A nanobody against a mixed helical surface: computed effects of single substitutions in the binding loops

The site considered here poses a problem of mixed chemistry. Greasy side chains line the target's helices and invite a nonpolar binder surface, but histidine, asparagine, arginine, lysine and acidic residues sit among and around them. A binder must bury the nonpolar part without stranding polar groups or bringing like charges together. The target is a DUF2889 domain-containing protein from unclassified Candidatus Rokubacteria, and the binder is a nanobody. Structures and binding outcomes alike are computed, not measured: each verdict is a prediction resting on a score of the modelled interface.

Target sequence: MEKPFFVRNKEVRIIRLADDRYRLDGEMRDDFHHIRASLTIEYPSMTVLHAEGEMVKGTNPPFCAGATQVLGSLVGERIHRGFTKVAADKVGNRYGCPHLMEVVTDIGRAAFQIHMANLRNRVLETPDLAKLLTQPLEKRKFALAAMPQLADSCWVFNTANDERFERGQ

Starting nanobody sequence: QVQLQESGGGLVQAGGSLRLSCAASGNILSIVLMGWYRQAPGKEREFVAGIFAGAPVTADSVKGRFTISRDNAKNTVYLQMNSLKPEDTAVYYCAALDIIDGKWYWGQGTQVTVSS

In silico complex, binder last:
Amino acid sequence: MEKPFFVRNKEVRIIRLADDRYRLDGEMRDDFHHIRASLTIEYPSMTVLHAEGEMVKGTNPPFCAGATQVLGSLVGERIHRGFTKVAADKVGNRYGCPHLMEVVTDIGRAAFQIHMANLRNRVLETPDLAKLLTQPLEKRKFALAAMPQLADSCWVFNTANDERFERGQ
Amino acid sequence: QVQLQESGGGLVQAGGSLRLSCAASGNILSIVLMGWYRQAPGKEREFVAGIFAGAPVTADSVKGRFTISRDNAKNTVYLQMNSLKPEDTAVYYCAALDIIDGKWYWGQGTQVTVSS
């Protein structure tokens, strides 16, 4: 079996603390880095209430720990459209770290699953609708209705494919 | 943030028809489901029919007898109820599910009574 030359693992875990409160834990780990970030948010506003991080291992270990201080600047920000730019501006600058920014960005991308999961659970409370969402075409329609910004964002949500997918292709 | 106004309930003999209307107002652009639930005395509220993600869906128990439709210009859904049976007797609630906050919004309900 081939041995990889380099492996980078990235993980986001989402912990529901209460009906209105979630903690999102992001992590990057490879031969040269071990970086963690944790954002606590209010739901449904998606407002960051707390942010912390740890540079467990970095390319320049004695100096890396200071970069996590920028995470506090995320408090008060909302995780919504444009959060990648917020992460770049507030974390990916000369006081932060591009890898820490990447972890924060991964957190932001995963956070949209919180809303989709909650909305889906509301629909699943109705058995007739739950049965409908077992069908792939109906799942796609629901996703587009729930997150209109998905339209034309990728092959699955490319609206030019609506008739193709209705034909089973 | 969504307000729902129902109309069209009443008393009808078995085999008859009624048409329910529900007009939505407020922040209606974010509604993913708009339709009808019903609750008979001593029973749980159950889905009847709705416009879900832009398409009509009808519960199996009323399929073929009830038809859901929407007037987009008026932001109104209609429930055409044909071949009514005494077991259709219930309070019918207009309901909407808002994408933005993930909350159900409900009308006050309208009584439908089907006499034998």

Residues are numbered sequentially along each chain as shown, so the nanobody numbers do not follow an antibody scheme. In the starting model, the nonpolar part of the target's site comprised Leu119, Val123, Leu129, Leu132, Leu133, Phe142 and Ala146. The nanobody covered it with Val32 and Leu33 of CDR1, Phe52 and Val57 of CDR2, Leu97 and Ile99 of CDR3, and the framework residue Phe47. Around this core, binder Tyr37 hydrogen-bonded to target Thr126, binder Trp104 packed against target Arg122 and hydrogen-bonded to target Glu125, and the backbones of binder Ile99 and Gly102 hydrogen-bonded to target His115 and Arg122, respectively. Binder Ala53 lay against target Lys141. This nanobody was the first parent.

The F52Y variant, altered in CDR2, was predicted to impair binding. In the parent, Phe52 was buried against target Val123, Leu129, Leu132, Leu133 and Phe142; Tyr52 kept only Leu132 and Phe142. Binder Val32 also lost Phe142, and binder Leu97 lost Leu119. The added hydroxyl probably suits this nonpolar pocket poorly. The parent was retained.

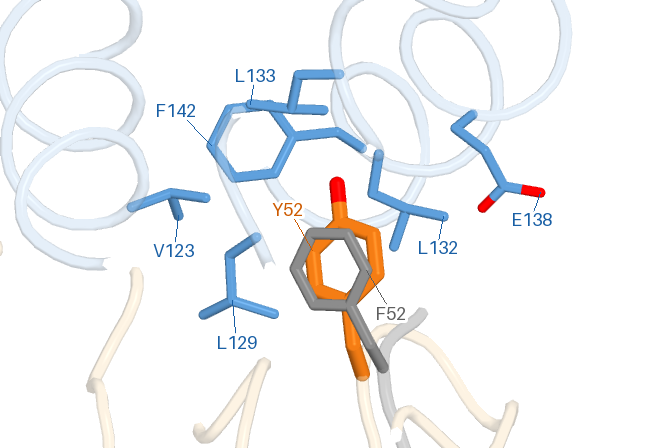
Close-up of F52Y, with the old side chain in gray, the new one in orange and target residues, including Val123, Leu129, Leu132, Leu133 and Phe142, in blue. In every panel, a dashed line is a polar contact in that particular model; the discussion ignores those that don't recur across predictions.

With A59F, also in CDR2, binding was again predicted to be impaired. Ala59 had made only marginal contact with target Asp128, whereas Phe59 lay firmly against it. Binder Trp104 gained a side-chain hydrogen bond to the backbone of Arg122, and Val32 reached Ala145. In exchange, Phe47 lost Asp128, while Phe52 and Val57 both lost Leu129. A large nonpolar ring beside an acidic residue is a plausible source of the penalty. The parent did not change.

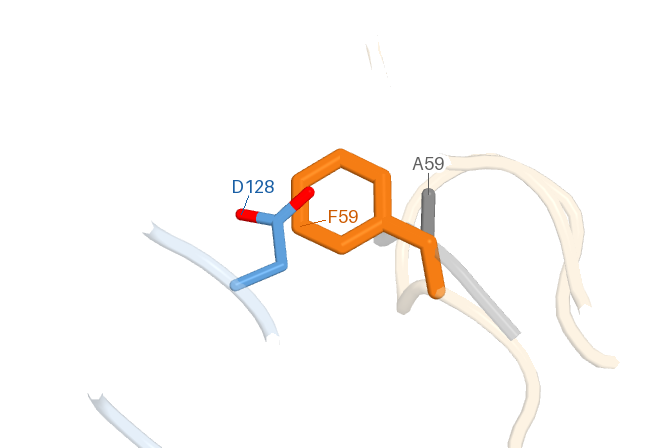
Close-up of A59F beside target Asp128.

I99D, a CDR3 substitution, was predicted to impair binding severely. Ile99 had packed on target Leu119 and Ala146 while its backbone hydrogen-bonded to His115. For Asp99, the model gave no binding arrangement that could be trusted, so no replacement contacts can be described. Burying a negative charge next to nonpolar residues is a likely reason. The parent stood.

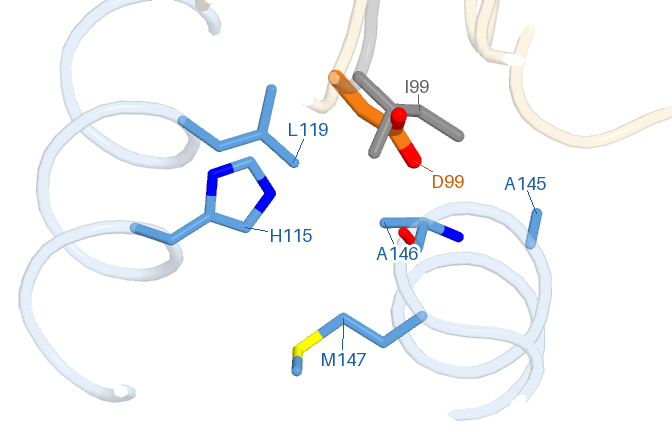
Close-up of I99D, with target His115, Leu119, Ala145, Ala146 and Met147 drawn.

Position 52 was then changed to a small aliphatic residue in F52V, and this variant too was predicted to impair binding. Of the nonpolar surroundings that Phe52 had touched, Val52 retained only Leu132. Some contacts appeared nearby, between binder Val32 and target Ala145 and between binder Ala53 and target Phe142, but binder Tyr37 no longer packed on Thr126. Valine is probably too small to fill the space. The parent remained in place.

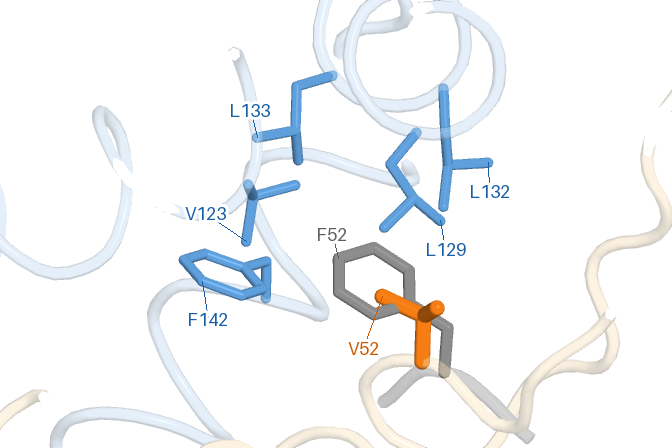
Close-up of F52V among target Val123, Leu129, Leu132, Leu133 and Phe142.

In CDR1, V32W was predicted to impair binding severely. Val32 had rested on target Phe142; Trp32 held that contact and added Ala145, which binder Ile99 also came to touch. Elsewhere, Phe52 lost Phe142, Ala53 lost Lys141 and Leu97 lost Leu119. The likely explanation is bulk, with the large indole gaining its own contacts at the expense of its neighbors'. The substitution was not carried forward.

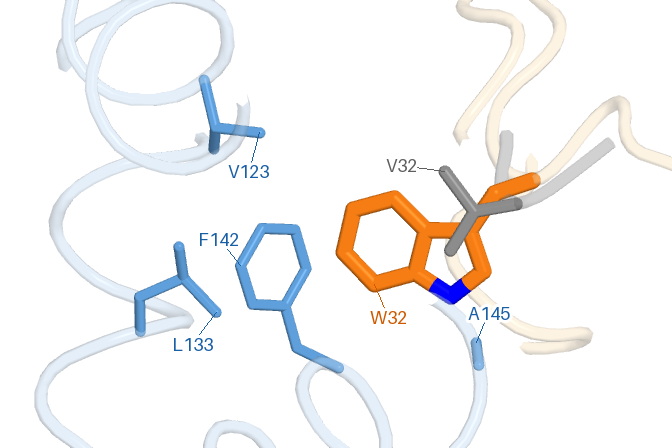
Close-up of V32W near target Val123, Leu133, Phe142 and Ala145.

A59M placed a long, flexible nonpolar side chain in CDR2, and was predicted to impair binding. Met59 touched target Asp128 no more than marginally, just as Ala59 had. Binder Trp104 gained a side-chain hydrogen bond to the backbone of Arg122, but Phe47 lost Asp128, and Phe52 and Val57 lost Leu129. The extra size appears to have disturbed the neighboring contacts without earning one of its own. The parent was kept.

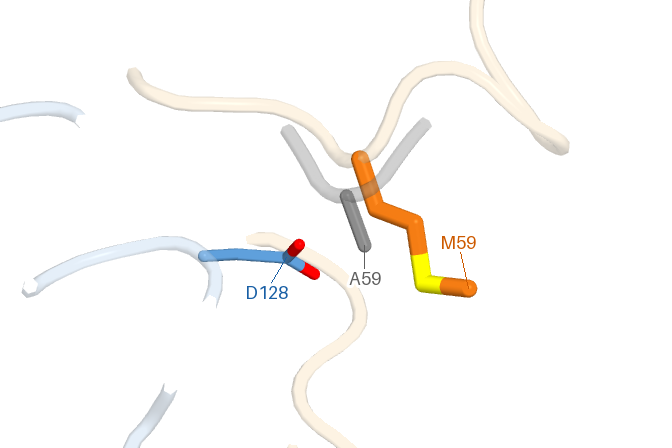
Close-up of A59M beside target Asp128.

For K103F, in CDR3, the prediction was impaired binding. Lys103 had no lasting contact with the target, and Phe103 only grazed Arg122. The one other recorded change was the loss of packing between binder Ala53 and target Lys141. These contacts do not account convincingly for the result, although exchanging a charged side chain for a nonpolar one that stays largely unburied may carry a cost. The parent was unchanged.

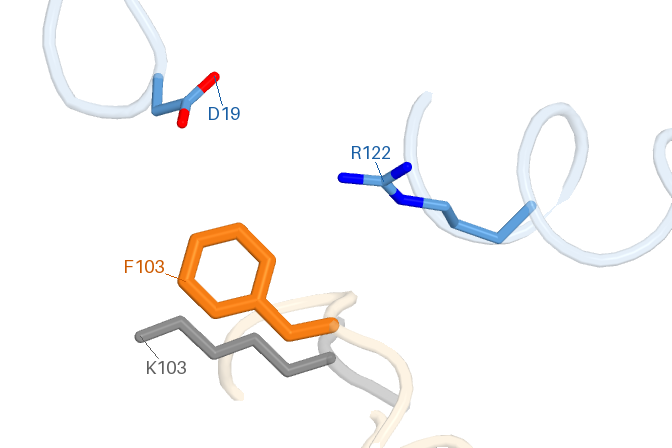
Close-up of K103F, with target Asp19 and Arg122 drawn.

I99N, in CDR3, was predicted to improve binding. Ile99 had packed on target Leu119 and Ala146, with a backbone hydrogen bond to His115. Asn99 kept that backbone bond and the packing on Ala146, gave up Leu119, and added side-chain hydrogen bonds to His115 and to the backbone of Ala146. A neutral polar side chain probably suits this spot because it can pair with polar groups there without bringing in a charge. The variant carrying Asn99 became the new parent.

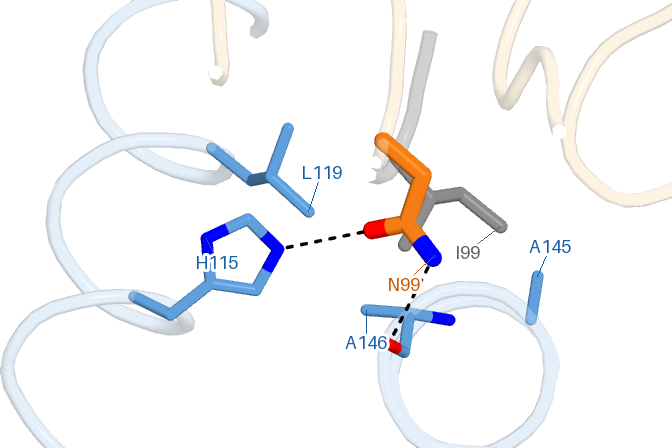
Close-up of I99N, with target His115, Leu119, Ala145 and Ala146 drawn.

On the Asn99 background, V57G in CDR2 was predicted to impair binding severely. Val57 had packed on target Leu129 and Leu132. With Gly57, no dependable binding arrangement emerged from the model, so the fate of the individual contacts is unknown. Glycine has no side chain with which to cover those leucines, which is probably part of the reason. The Asn99 parent was retained.

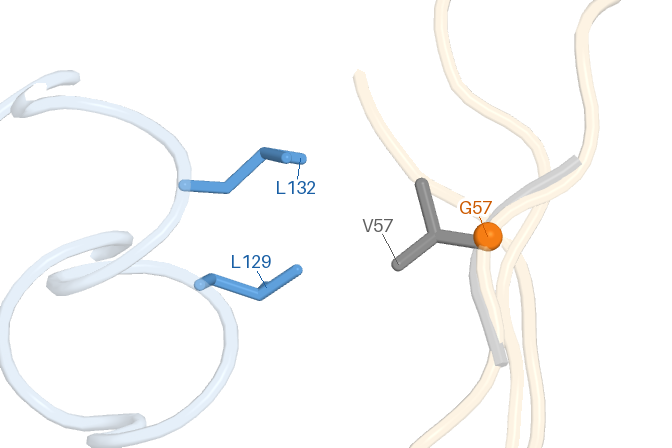
Close-up of V57G, laid onto the earlier design's pose, with target Leu129 and Leu132 drawn.

L97R, in CDR3, was likewise predicted to impair binding severely. Leu97 had packed on target Leu119 and Arg122. The model offered no credible placement for the arginine variant, leaving its contacts undefined. Arg97 would bring a positive charge toward target Arg122, also positive, and repulsion between them is a reasonable inference. The parent did not change.

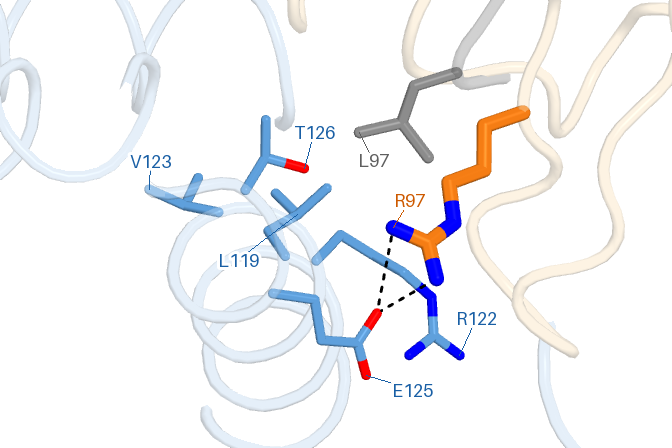
Close-up of L97R, with target Leu119, Arg122, Val123, Glu125 and Thr126 drawn.

The milder L97V at the same position was predicted to impair binding, though not as severely. Val97 still packed on target Arg122 but no longer on Leu119, and binder Phe47 lost its contact with Leu129. The shorter side chain probably leaves part of the nonpolar surface uncovered. Leu97 therefore stayed in the parent.

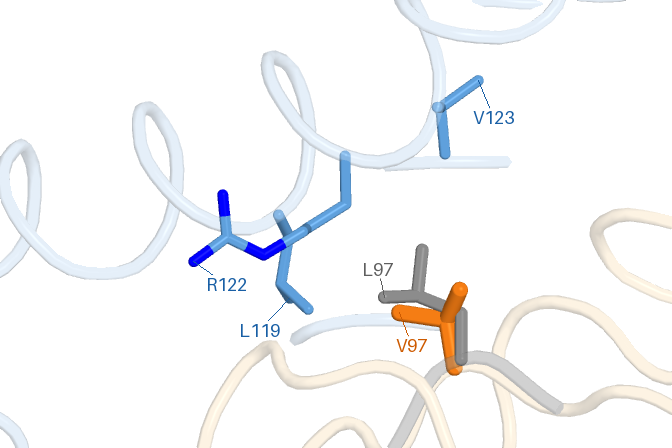
Close-up of L97V, with target Leu119, Arg122 and Val123 drawn.

Adding a single methyl group to CDR3, G102A was predicted to improve binding. Gly102 had contributed a backbone hydrogen bond to target Arg122. That bond was absent from the new model, where Ala102 instead packed on Asn118 and Leu119. Next to it, binder Asp101 gained packing on target Pro44, while Ala53 lost its contact with Lys141. The small nonpolar side chain seems to repay the lost hydrogen bond by covering more of the target. The variant, now carrying I99N/G102A relative to the starting nanobody, became the parent.

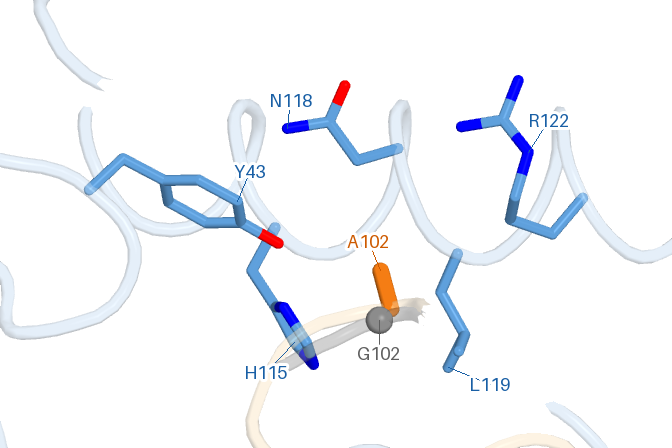
Close-up of G102A, with target Tyr43, His115, Asn118, Leu119 and Arg122 drawn.

With F52L, tested in CDR2 of the new parent, predicted binding was essentially unchanged. Leu52 packed on the same target residues as Phe52: Val123, Leu129, Leu132, Leu133 and Phe142. Binder Val57 gained packing on Asp128 and Leu129, but binder Asp60 came close to target Asp128, an unfavorable meeting of like charges. A sizable, wholly nonpolar side chain, aromatic or not, appears to meet the need here. Without a predicted gain, Phe52 was retained.

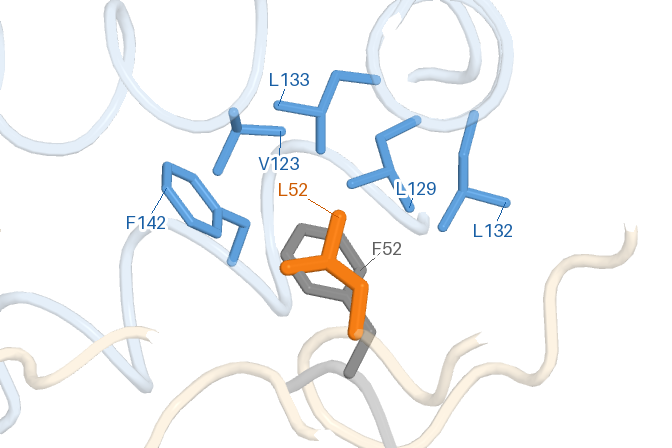
Close-up of F52L among target Val123, Leu129, Leu132, Leu133 and Phe142.

V32I, in CDR1, was predicted to leave binding about the same. In this parent, Val32 packed on target Leu119 and Phe142. Ile32 held both and extended to Ala145 and Ala146, and binder Val57 gained Leu129. The modest increase in nonpolar size was evidently tolerated, yet the additional contacts brought no predicted benefit, and the contacts alone do not say why. The parent kept Val32.

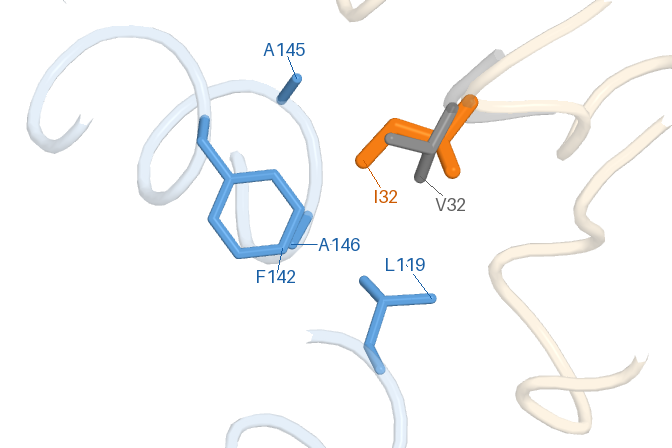
Close-up of V32I, with target Leu119, Phe142, Ala145 and Ala146 drawn.

The CDR3 substitution D98N was predicted to make no real difference to binding. Both Asp98 and Asn98 approached target Leu119 only marginally, and no other contact changed. Removing a negative charge probably matters little where the side chain has so slight a role in the interface. Asp98 remained in the parent.

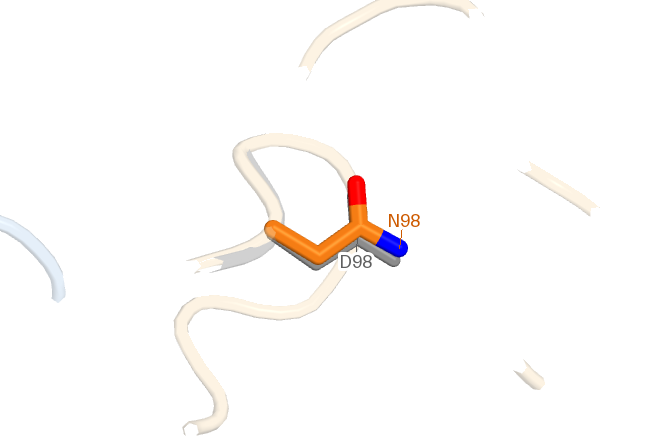
Close-up of D98N, where no target residue is close enough to be drawn.

For I100Q, also in CDR3, predicted binding was again about level with the parent. Ile100 had skimmed target Pro44 and His115, and Gln100 did the same, with no accompanying changes. At such a peripheral position, the switch from a nonpolar to a polar side chain seems to have had little to act on. The parent kept Ile100.

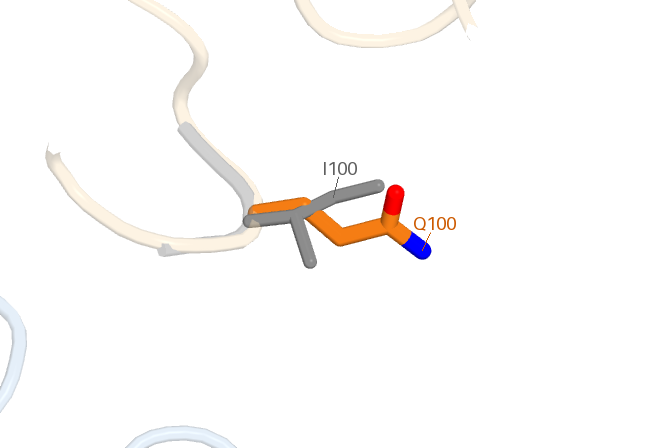
Close-up of I100Q, where no target residue is close enough to be drawn.

N99V returned a nonpolar side chain to position 99 of CDR3, and was predicted to impair binding. Asn99 had hydrogen-bonded through its backbone to target His115 and through its side chain to His115 and the backbone of Ala146, besides packing on Ala146. Val99 packed on Leu119 and Ala146, and binder Val32 gained Ala145, but every one of those hydrogen bonds was gone. Nonpolar contact apparently could not make up for them. Asn99 was retained.

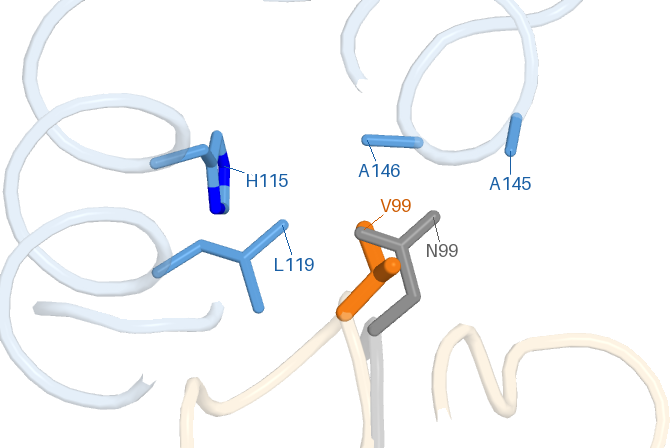
Close-up of N99V, with target His115, Leu119, Ala145 and Ala146 drawn.

A102L enlarged the side chain at position 102 of CDR3 and was predicted to impair binding. Leu102 kept the packing of Ala102 on target Asn118 and Leu119, added His115, and made a backbone hydrogen bond to Arg122. Its neighbors fared less well: Val32 lost Leu119, Asp101 lost Pro44 and Trp104 lost its packing on Arg122. The larger side chain probably crowds the loop. Ala102 was retained.

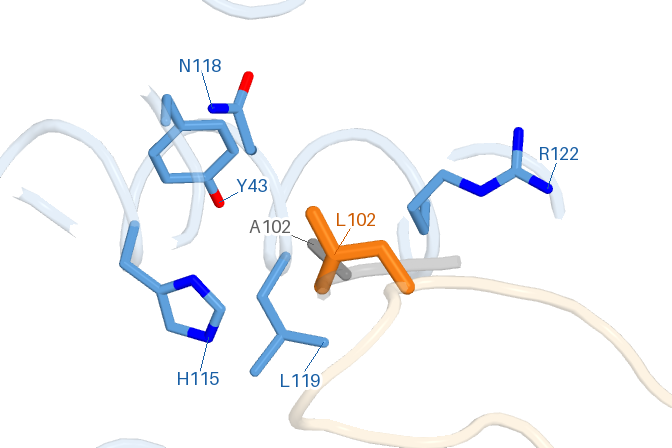
Close-up of A102L, with target Tyr43, His115, Asn118, Leu119 and Arg122 drawn.

The best design overall was therefore the I99N/G102A variant of the starting nanobody. It was predicted to bind far better than the start, and its modelled interface was a confident one.

Final nanobody sequence: QVQLQESGGGLVQAGGSLRLSCAASGNILSIVLMGWYRQAPGKEREFVAGIFAGAPVTADSVKGRFTISRDNAKNTVYLQMNSLKPEDTAVYYCAALDNIDAKWYWGQGTQVTVSS

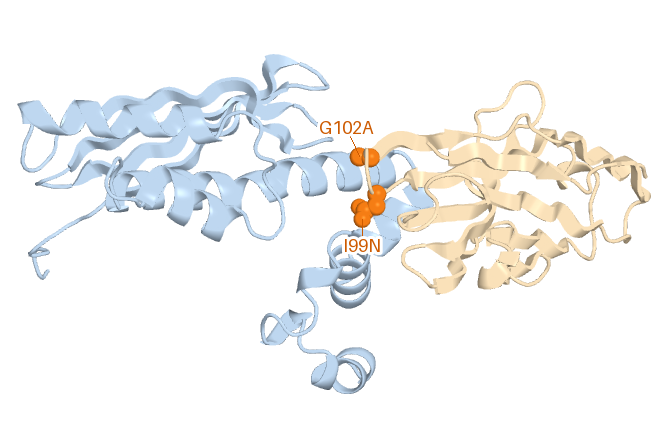
The whole final complex, with the target in pale blue, the binder in pale orange and the side chains that differ from the start shown as orange spheres.

Taken together, the predictions favor a binder that covers the target's nonpolar helical surface with well-sized aliphatic or aromatic side chains and places a neutral polar group where His115 and the backbone of Ala146 can be engaged. Position 52 of the binder calls for a large, entirely nonpolar side chain. Phenylalanine and leucine were predicted to serve about equally, though leucine was examined only in the later parent, whereas valine and tyrosine fell short. Position 32 accepts valine or isoleucine but not the bulk of tryptophan. Position 57 needs more than glycine against Leu129 and Leu132, although no other replacement was examined there. At position 97, leucine was favored over the shorter valine, and arginine, facing the target's own Arg122, should be avoided.

Position 99 gives the clearest lesson in polarity. Asparagine was favored over both isoleucine and valine, while aspartate was strongly disfavored, which suggests that hydrogen bonding helps here only when it comes without a negative charge. At position 102, alanine was favored over both glycine and leucine: a little nonpolar surface helps, but more appears to disturb the surrounding contacts. Position 59 is best left small, since phenylalanine and methionine were both predicted to weaken binding near Asp128. Lysine was preferred to phenylalanine at position 103, for reasons the contacts leave unclear.

Positions 98 and 100 hardly meet the target, and the single substitution examined at each made little predicted difference. Leu33, Tyr37, Phe47 and Trp104 of the binder also contribute to the modelled interface, through nonpolar packing and, for Tyr37 and Trp104, hydrogen bonds to Thr126 and Glu125. None of them was varied, so their importance is inferred from their contacts alone. Across the site, the predictions reward side chains matched in size and polarity to their immediate surroundings more consistently than they reward added bulk or additional contacts.